# Designing a minibinder for a DUF1311 domain-containing protein

The target is a DUF1311 domain-containing protein from Candidatus Melainabacteria bacterium.

Target sequence: MSDRSCSPAQIDAIATQLNAGNRDASNRLINECTLNLPGATQYFNDFRQNGEAILNGDPAATQRSEGIFRELANQERQLWSSMRDAANNRNPNGLCKMEIVEDAQAGPRINLTGDKCN

Starting binder: VSEAVESVLSEIAEVLGGVDPFYLSAEEEEKILEKLIKIVEEKIEKSEEGKREKEFILEILKIMKKVSKELRIGGFFLSLLKNFNKFFKNS

Predicted complex (target, then binder):
């Protein structure tokens, strides 16, 4: 299993593509950064150990699994914020900007903006 | 891994193959999770083979749907699900 986090080198690569206005390259690099595989590996191991209790309706086991998924989601949001801040700060006049968009119906997502963000 | 469980995992993979999680809304993710839950429920109803593993998959999907709806997060759990087969094939 591979563990990935968004390294400083990966953020530099994102900022470079954002600065140049390369939407598709930026999105690809961002997508490579946003997966939290360490948490996913932990959940699958927990599921093996915890699965019988979940199937039997044990509320504590179910709540523990829900908590792991909440933590994974929170870690992803922290990665988005860190990535946005680092990339945008290195790219104050760049052709693309990274935004985290809060939509009442669609929920939060990453969006790239700019008139010349191609 | 039984043939029945591989059938479930294969159908889940087929549904997810047409989806780019990065662009999904939370509403779209919830609908896809509901579709996957129904698929697994039907596979359980049709065959006792691999029932425990299919029930584990069903519970994971239900938990993901509940948390996705609570937090209104799009795309994230489906991205995790694309790695899901590794868990059940590495047993």
């Amino acid at each position: 299993m591979s563990d990935r986090s968004c390294s400083p080198a990966q953020i530099d690569a994102i900022a470079t593509q954002l600065n140049a206005g390369n939407r598709d390259a930026s999105n690809r690099l961002i997508n490579e950064c946003t997966l939290n595989l360490p948490g996913a590996t932990q959940y699958f191991n927990d599921f093996r150990q915890n699965g019988e209790a979940i199937l039997n309706g044990d509320p504590a086991a179910t709540q523990r699994s829900e908590g792991i998924f909440r933590e994974l989601a929170n870690q992803e949001r922290q990665l988005w914020s860190s990535m946005r801040d680092a990339a945008n700060n290195r790219n104050p006049n760049g052709l693309c900007k990274m935004e985290i968009v809060e939509d009442a119906q669609a929920g939060p997502r990453i969006n790239l903006t700019g008139d010349k963000c191609n | 891994v039984s043939e029945a469980v591989e059938s479930v995992l294969s159908e889940i993979a087929e549904v997810l193959g047409g989806v780019d999680p990065f662009y999904l809304s939370a509403e779209e993710e919830e609908k896809i999770l509901e579709k996957l839950i129904k698929i697994v429920e039907e596979k359980i109803e049709k065959s006792e083979e691999g029932k425990r593993e299919k029930e584990f998959i069903l519970e994971i999907l239900k938990i993901m749907k509940k948390v996705s709806k609570e937090l209104r997060i799009g795309g994230f759990f489906l991205s995790l699900l694309k790695n899901f087969n590794k868990f059940f094939k590495n047993s």

All structures and binding effects described here are computational predictions, with no experimental measurements behind them.

## 1. Binder positions 20 and 56

What happens when the starting binder receives Asp20→Tyr in a loop and Phe56→Ile in helix 3?

Predicted binding is improved, and this variant becomes the working design. Asp20 makes no lasting contact, whereas Tyr20 lies against the target's Asn27. Ile56 keeps phenylalanine's contacts with target Phe47, Gly51 and Leu55 and adds Arg48 and Glu52. Either replacement could account for the gain.

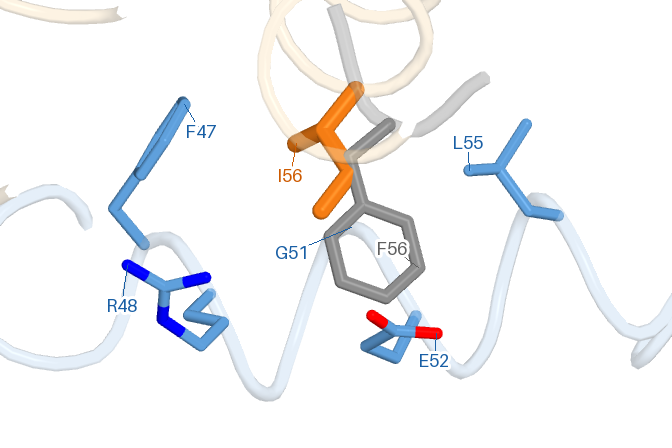
Phe56→Ile beside target Phe47, Arg48, Gly51, Glu52 and Leu55, with the old side chain gray, the new one orange and the target's residues blue. In every panel, a dashed line is a polar contact in that particular model; only those that persist from model to model count as bonds in the text.

## 2. Binder positions 52 and 56

How does helix 3 respond to Arg52→Lys together with Ile56→Phe?

The pair is expected to reduce affinity and is dropped. Lysine preserves the salt bridge to target Glu52 but loses arginine's hydrogen bond to Asn56 and contact with Leu55. Phe56 gives up target Arg48 and Glu52. Both losses may matter.

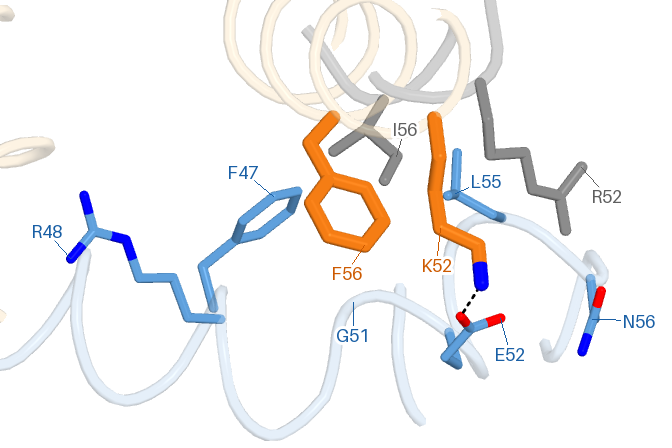
Arg52→Lys and Ile56→Phe beside target Phe47, Glu52, Leu55 and Asn56.

## 3. Binder position 84

What does Phe84→Asp do in helix 4?

Predicted binding is essentially unchanged, so Phe84 stays. The ring rests on target Phe44, while aspartate finds no regular partner. This aromatic contact apparently contributes little.

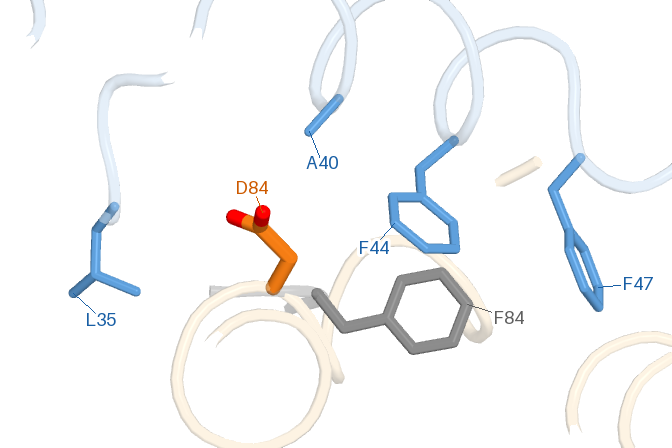
Phe84→Asp near target Phe44 and Phe47.

## 4. Binder positions 25 and 63

What follows from combining Ser25→Lys in a loop with Ile63→Trp in helix 3?

Predicted binding is reduced, and neither is kept. Lys25 lies against target Ala106 and Arg109, which serine only grazes, but brings a positive charge near that arginine. Trp63 retains target Ser65 and Glu66 while losing Phe69, perhaps because its large ring fits poorly. The two effects cannot be separated.

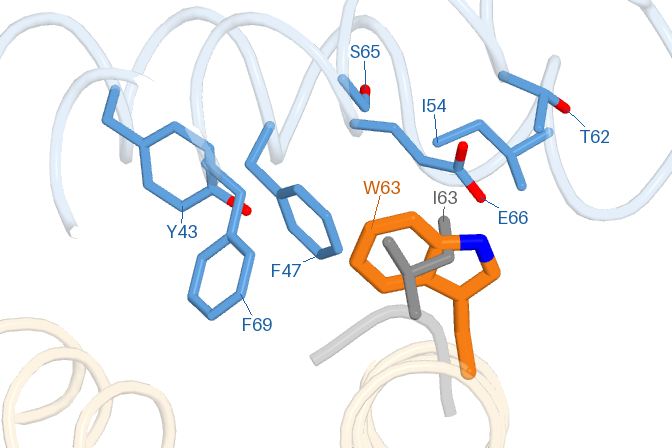
Ile63→Trp beside target Ser65, Glu66 and Phe69.

## 5. Binder position 83

How does Asn83→Met in helix 4 fare?

It leaves predicted binding about the same and is not adopted. Methionine extends asparagine's contact with target Leu35 to Ala40 and Phe44. However, binder Tyr23 loses target Arg23 and Leu112, possibly offsetting the added hydrophobic contact.

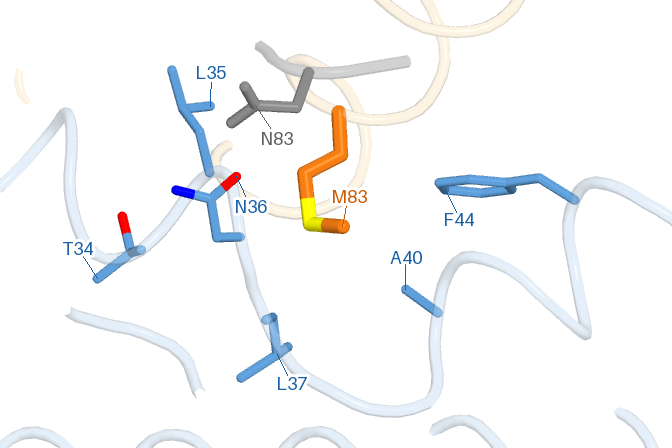
Asn83→Met beside target Leu35, Ala40 and Phe44.

## 6. Binder position 87

What is the effect of Phe87→His, farther along helix 4?

No clear change in affinity is predicted, and the working design stands. Histidine keeps the contact with target Phe44 and trades Thr41 for Leu35. A smaller, more polar ring seems to serve equally well.

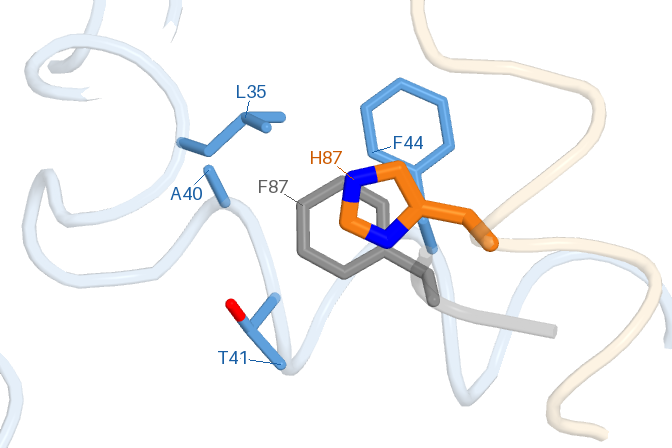
Phe87→His beside target Leu35, Thr41 and Phe44.

## 7. Binder position 86

What comes of Lys86→Ile in the same helix?

Predicted binding is effectively unchanged, so lysine remains. It only brushes target Leu35, and isoleucine makes no consistent contact. The new hydrophobic group probably has nothing to bury itself against.

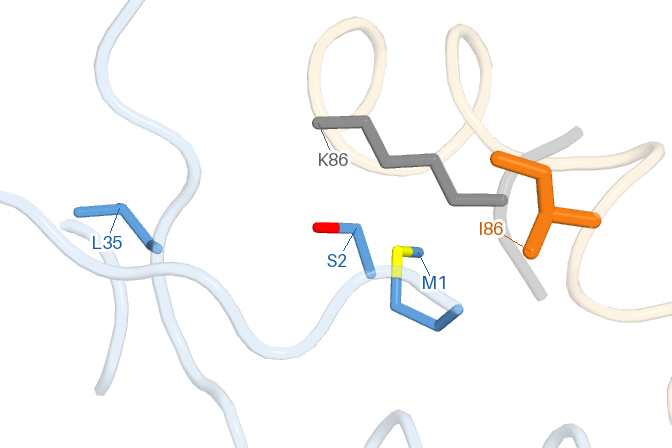
Lys86→Ile near target Leu35.

## 8. Binder position 74

What does Gly74→Leu do in the loop between helices 3 and 4?

It is expected to reduce affinity sharply and is discarded. Gly74 forms a backbone-to-backbone hydrogen bond with target Pro108, whereas Leu74's backbone bonds to Glu76. Farther away, binder Glu53 loses its salt bridge to target Arg48, and binder Ile60 loses target Phe69. Glycine's small size and backbone freedom may let this loop seat the whole binder.

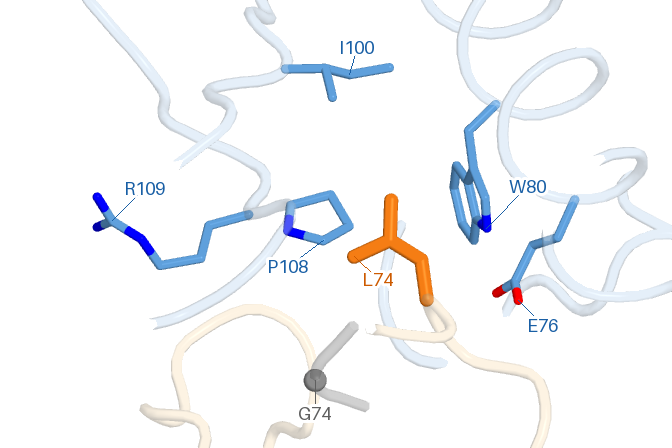
Gly74→Leu near target Glu76 and Pro108, with the old binder laid onto the new pose.

## 9. Binder position 73

How does Ile73→Thr, in that same loop, turn out?

Predicted binding is improved, and Thr73 joins the working design. Isoleucine skims target Ala73, Arg77, Trp80 and Pro108, while threonine skims only Ala73, so the local contacts do not explain the gain. Elsewhere, binder Phe22 gains contact and a backbone hydrogen bond with target Asn27, and binder Tyr23 reaches target Ile110. The smaller, polar residue may let the binder settle more closely.

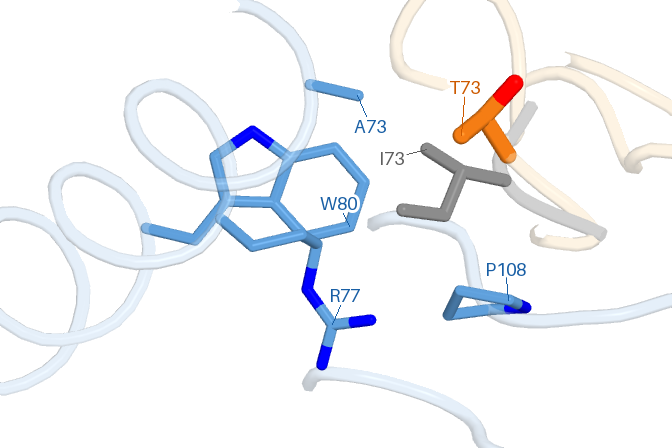
Ile73→Thr near target Ala73, Arg77, Trp80 and Pro108.

## 10. Binder positions 27 and 84

What if Glu27→Ile in helix 2 accompanies Phe84→Ser in helix 4?

Predicted binding holds roughly level, and neither is carried forward. Position 27 loses target Ala106, and position 84 loses target Phe44 and Phe47. As with aspartate in variant 3, the Phe84 ring appears dispensable.

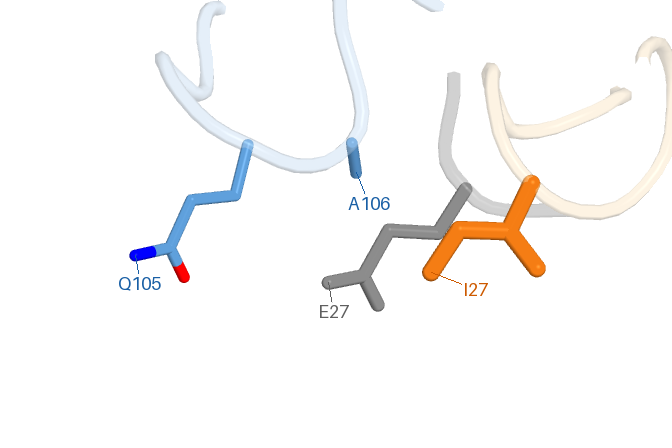
Glu27→Ile near target Gln105 and Ala106.

## 11. Binder positions 20 and 76

What results from Tyr20→Asp in the loop plus Phe76→Met in helix 4?

Together they reduce predicted binding, so the working design stays. Tyr20 spreads across target Arg23, Asp24 and Asn27, while aspartate offers only a hydrogen bond to Asn27. Phe76 touches target Thr34, Leu72, Ala73 and Glu76, of which methionine keeps only Glu76. Losing either broad aromatic surface could be responsible.

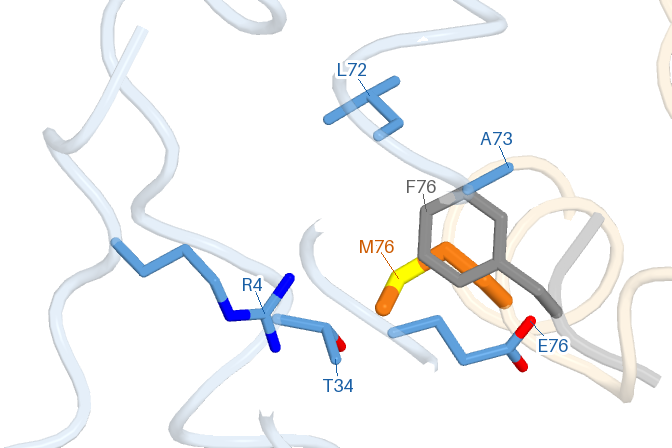
Phe76→Met beside target Thr34, Leu72, Ala73 and Glu76.

## 12. Binder position 25

What does the loop replacement Ser25→Thr do?

Predicted binding is practically unchanged, and serine is retained. Both residues sit against target Ala106, and the extra methyl group finds no new partner.

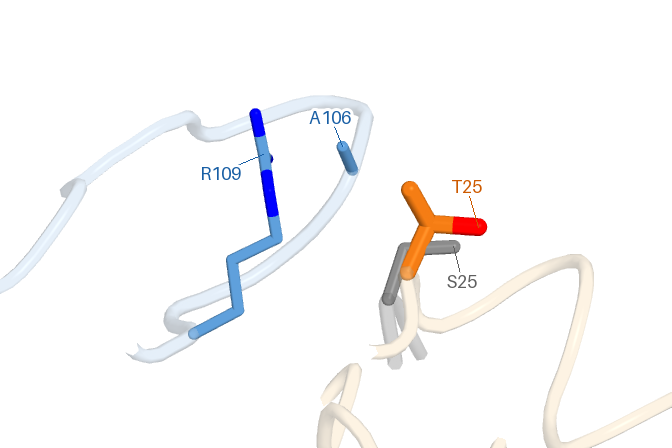
Ser25→Thr beside target Ala106 and Arg109.

## 13. Binder position 63

How does helix 3 respond to Ile63→Arg?

Predicted binding is greatly reduced, so Ile63 stays. Isoleucine nestles against target Ser65, Glu66 and Phe69. Arginine keeps Phe69, reaches Phe47 and Thr62, and forms a salt bridge with Glu66. Yet binder Ile56, Ile60 and Val67 lose target Phe47, Phe69 and Arg70, respectively. A long, charged side chain among these aromatic rings probably disturbs the helix's fit more than a salt bridge can repay.

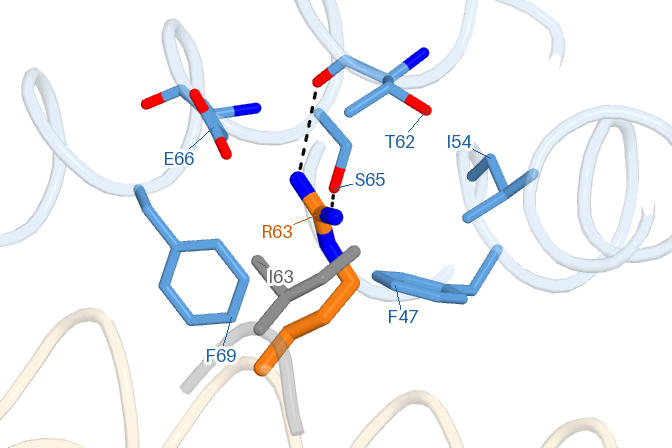
Ile63→Arg beside target Phe47, Thr62, Glu66 and Phe69.

## 14. Binder position 56

What happens with Ile56→Val in helix 3?

Affinity is expected to stay about the same, and isoleucine remains. Valine preserves the contacts with target Phe47, Gly51 and Glu52 and also touches Leu55. Either compact, branched side chain seems to suit the surface around this target glycine.

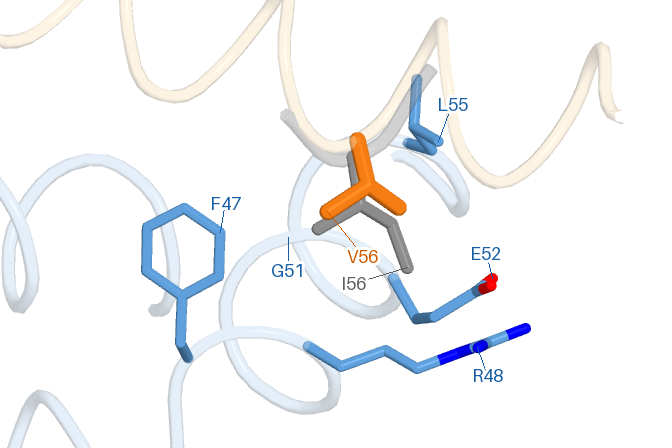
Ile56→Val beside target Phe47, Gly51, Glu52 and Leu55.

## 15. Binder positions 20 and 63

How do Tyr20→Trp in the loop and Ile63→Leu in helix 3 fare together?

This variant is expected to reduce affinity and is set aside. Trp20 keeps target Arg23, Asp24 and Asn27 and adds a hydrogen bond to Asp24. Leu63 retains all of isoleucine's partners, so neither site explains the decline. Binder Ser25 and Glu27 lose target Ala106, and binder Ile60 loses target Phe69, suggesting a shift that either replacement could cause.

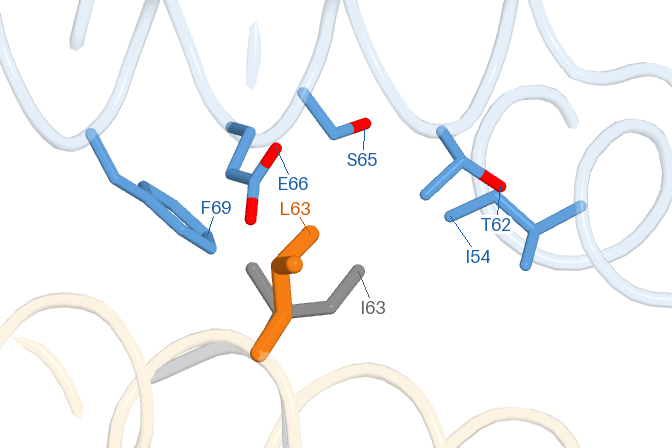
Ile63→Leu beside target Ser65, Glu66 and Phe69.

## 16. Binder position 83

What is the effect of Asn83→Leu in helix 4?

Predicted binding is much as before, so asparagine stays. Leucine keeps the contact with target Leu35 but cannot make asparagine's hydrogen bond to Asn31. As methionine also suggests, this site accepts polar and hydrophobic residues alike.

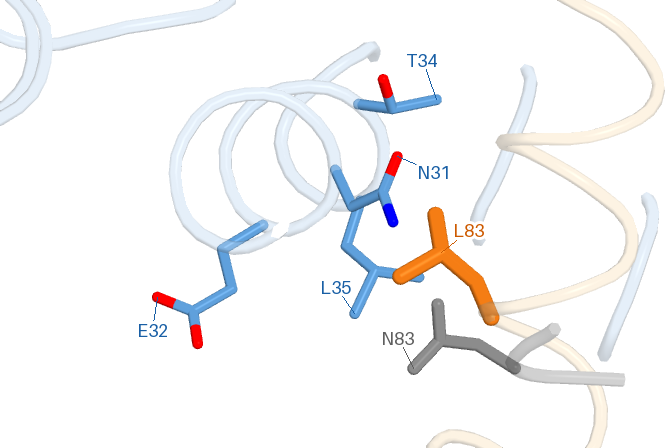
Asn83→Leu beside target Asn31 and Leu35.

## 17. Binder position 87

What comes of Phe87→Leu in helix 4?

The replacement leaves predicted binding essentially unchanged and is not kept. Both side chains rest against target Leu35 and Phe44, so a ring seems unnecessary here.

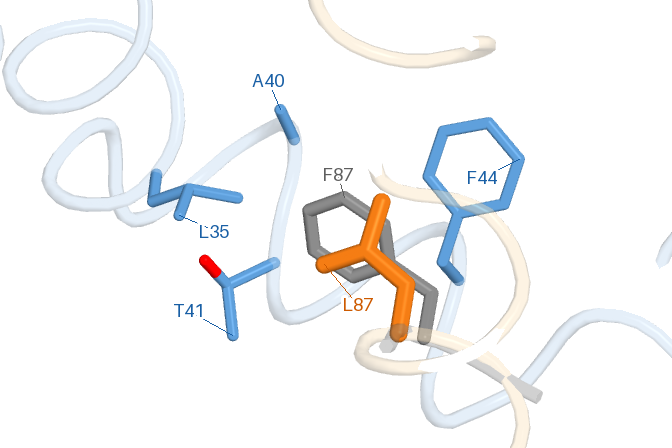
Phe87→Leu beside target Leu35 and Phe44.

## 18. Binder position 60

What does Ile60→Ala do in helix 3?

Predicted binding is reduced, and Ile60 remains. Isoleucine spans target Phe47 and Phe69, whereas alanine reaches only Phe47, probably leaving a hydrophobic gap. Binder Phe22 also loses its hold on target Asn27.

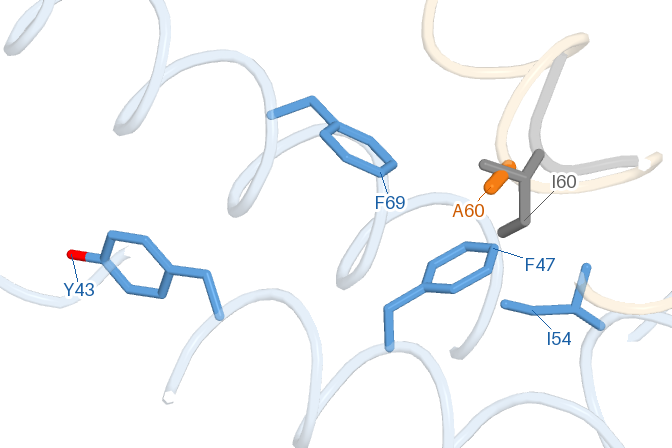
Ile60→Ala beside target Phe47 and Phe69.

## 19. Binder position 23

How does the loop replacement Tyr23→Phe turn out?

It is expected to enhance affinity and enters the working design. Removing the hydroxyl costs a hydrogen bond to target Ser26, but the ring keeps Arg23, Ile110 and Leu112 and now lies against Ser26 and Asn27. This partly hydrophobic site may suit a plain ring better. Binder Ser79 also gains a hydrogen bond to target Thr34, and binder Leu80 meets target Ala40.

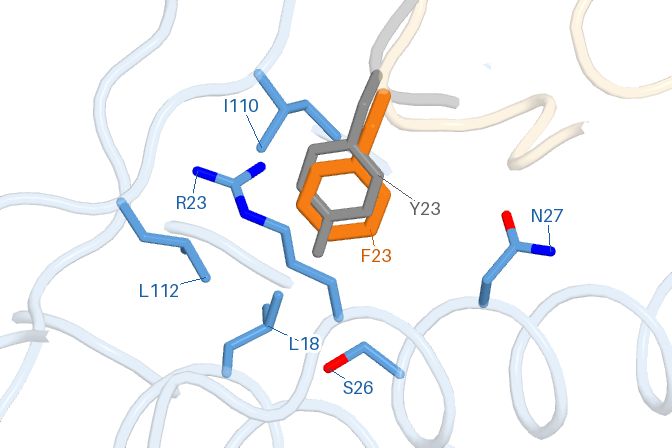
Tyr23→Phe beside target Arg23, Ser26, Asn27, Ile110 and Leu112.

## What the predictions favor for this target

The best design carries Asp20→Tyr, Tyr23→Phe, Phe56→Ile and Ile73→Thr. Its predicted binding is greatly improved over the start, and its interface is modelled with confidence.

Final binder: VSEAVESVLSEIAEVLGGVYPFFLSAEEEEKILEKLIKIVEEKIEKSEEGKREKEIILEILKIMKKVSKELRTGGFFLSLLKNFNKFFKNS

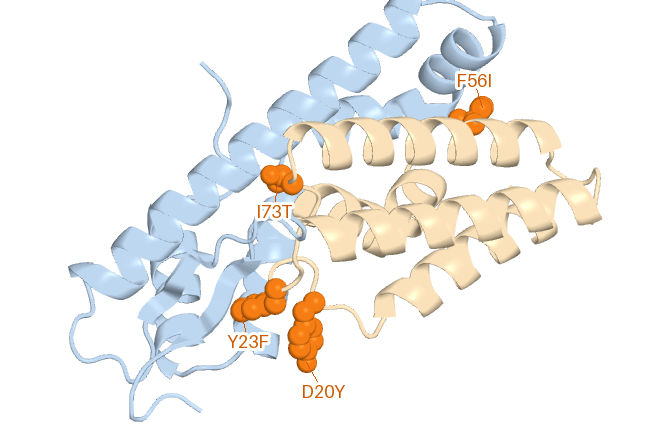
The final complex, with the target pale blue, the binder pale orange and side chains that differ from the start as orange spheres.

Along binder helix 3, the predictions favor branched hydrophobic residues against the target's Phe47 and Phe69 patch: isoleucine or valine at 56, and isoleucine at 60 and 63. Binder Arg52, Lys66 and Glu70 flank these with salt bridges to target Glu52, Glu66 and Arg70, though none is tested alone.

Around target Arg23, Asn27, Ile110 and Leu112, they favor aromatic rings in the binder's loop, particularly Phe23. Tyr20 and, in helix 4, Phe76 also look useful, on evidence from paired replacements only. The loop before helix 4 does best with small residues, Thr73 and Gly74. Binder positions 83, 84, 86 and 87 tolerate every replacement tried.

The predictions argue most strongly against leucine at binder position 74 and arginine at 63, and also against shrinking Ile60 to alanine. A new salt bridge or hydrogen bond appears worth little if it comes at the expense of the surrounding hydrophobic fit.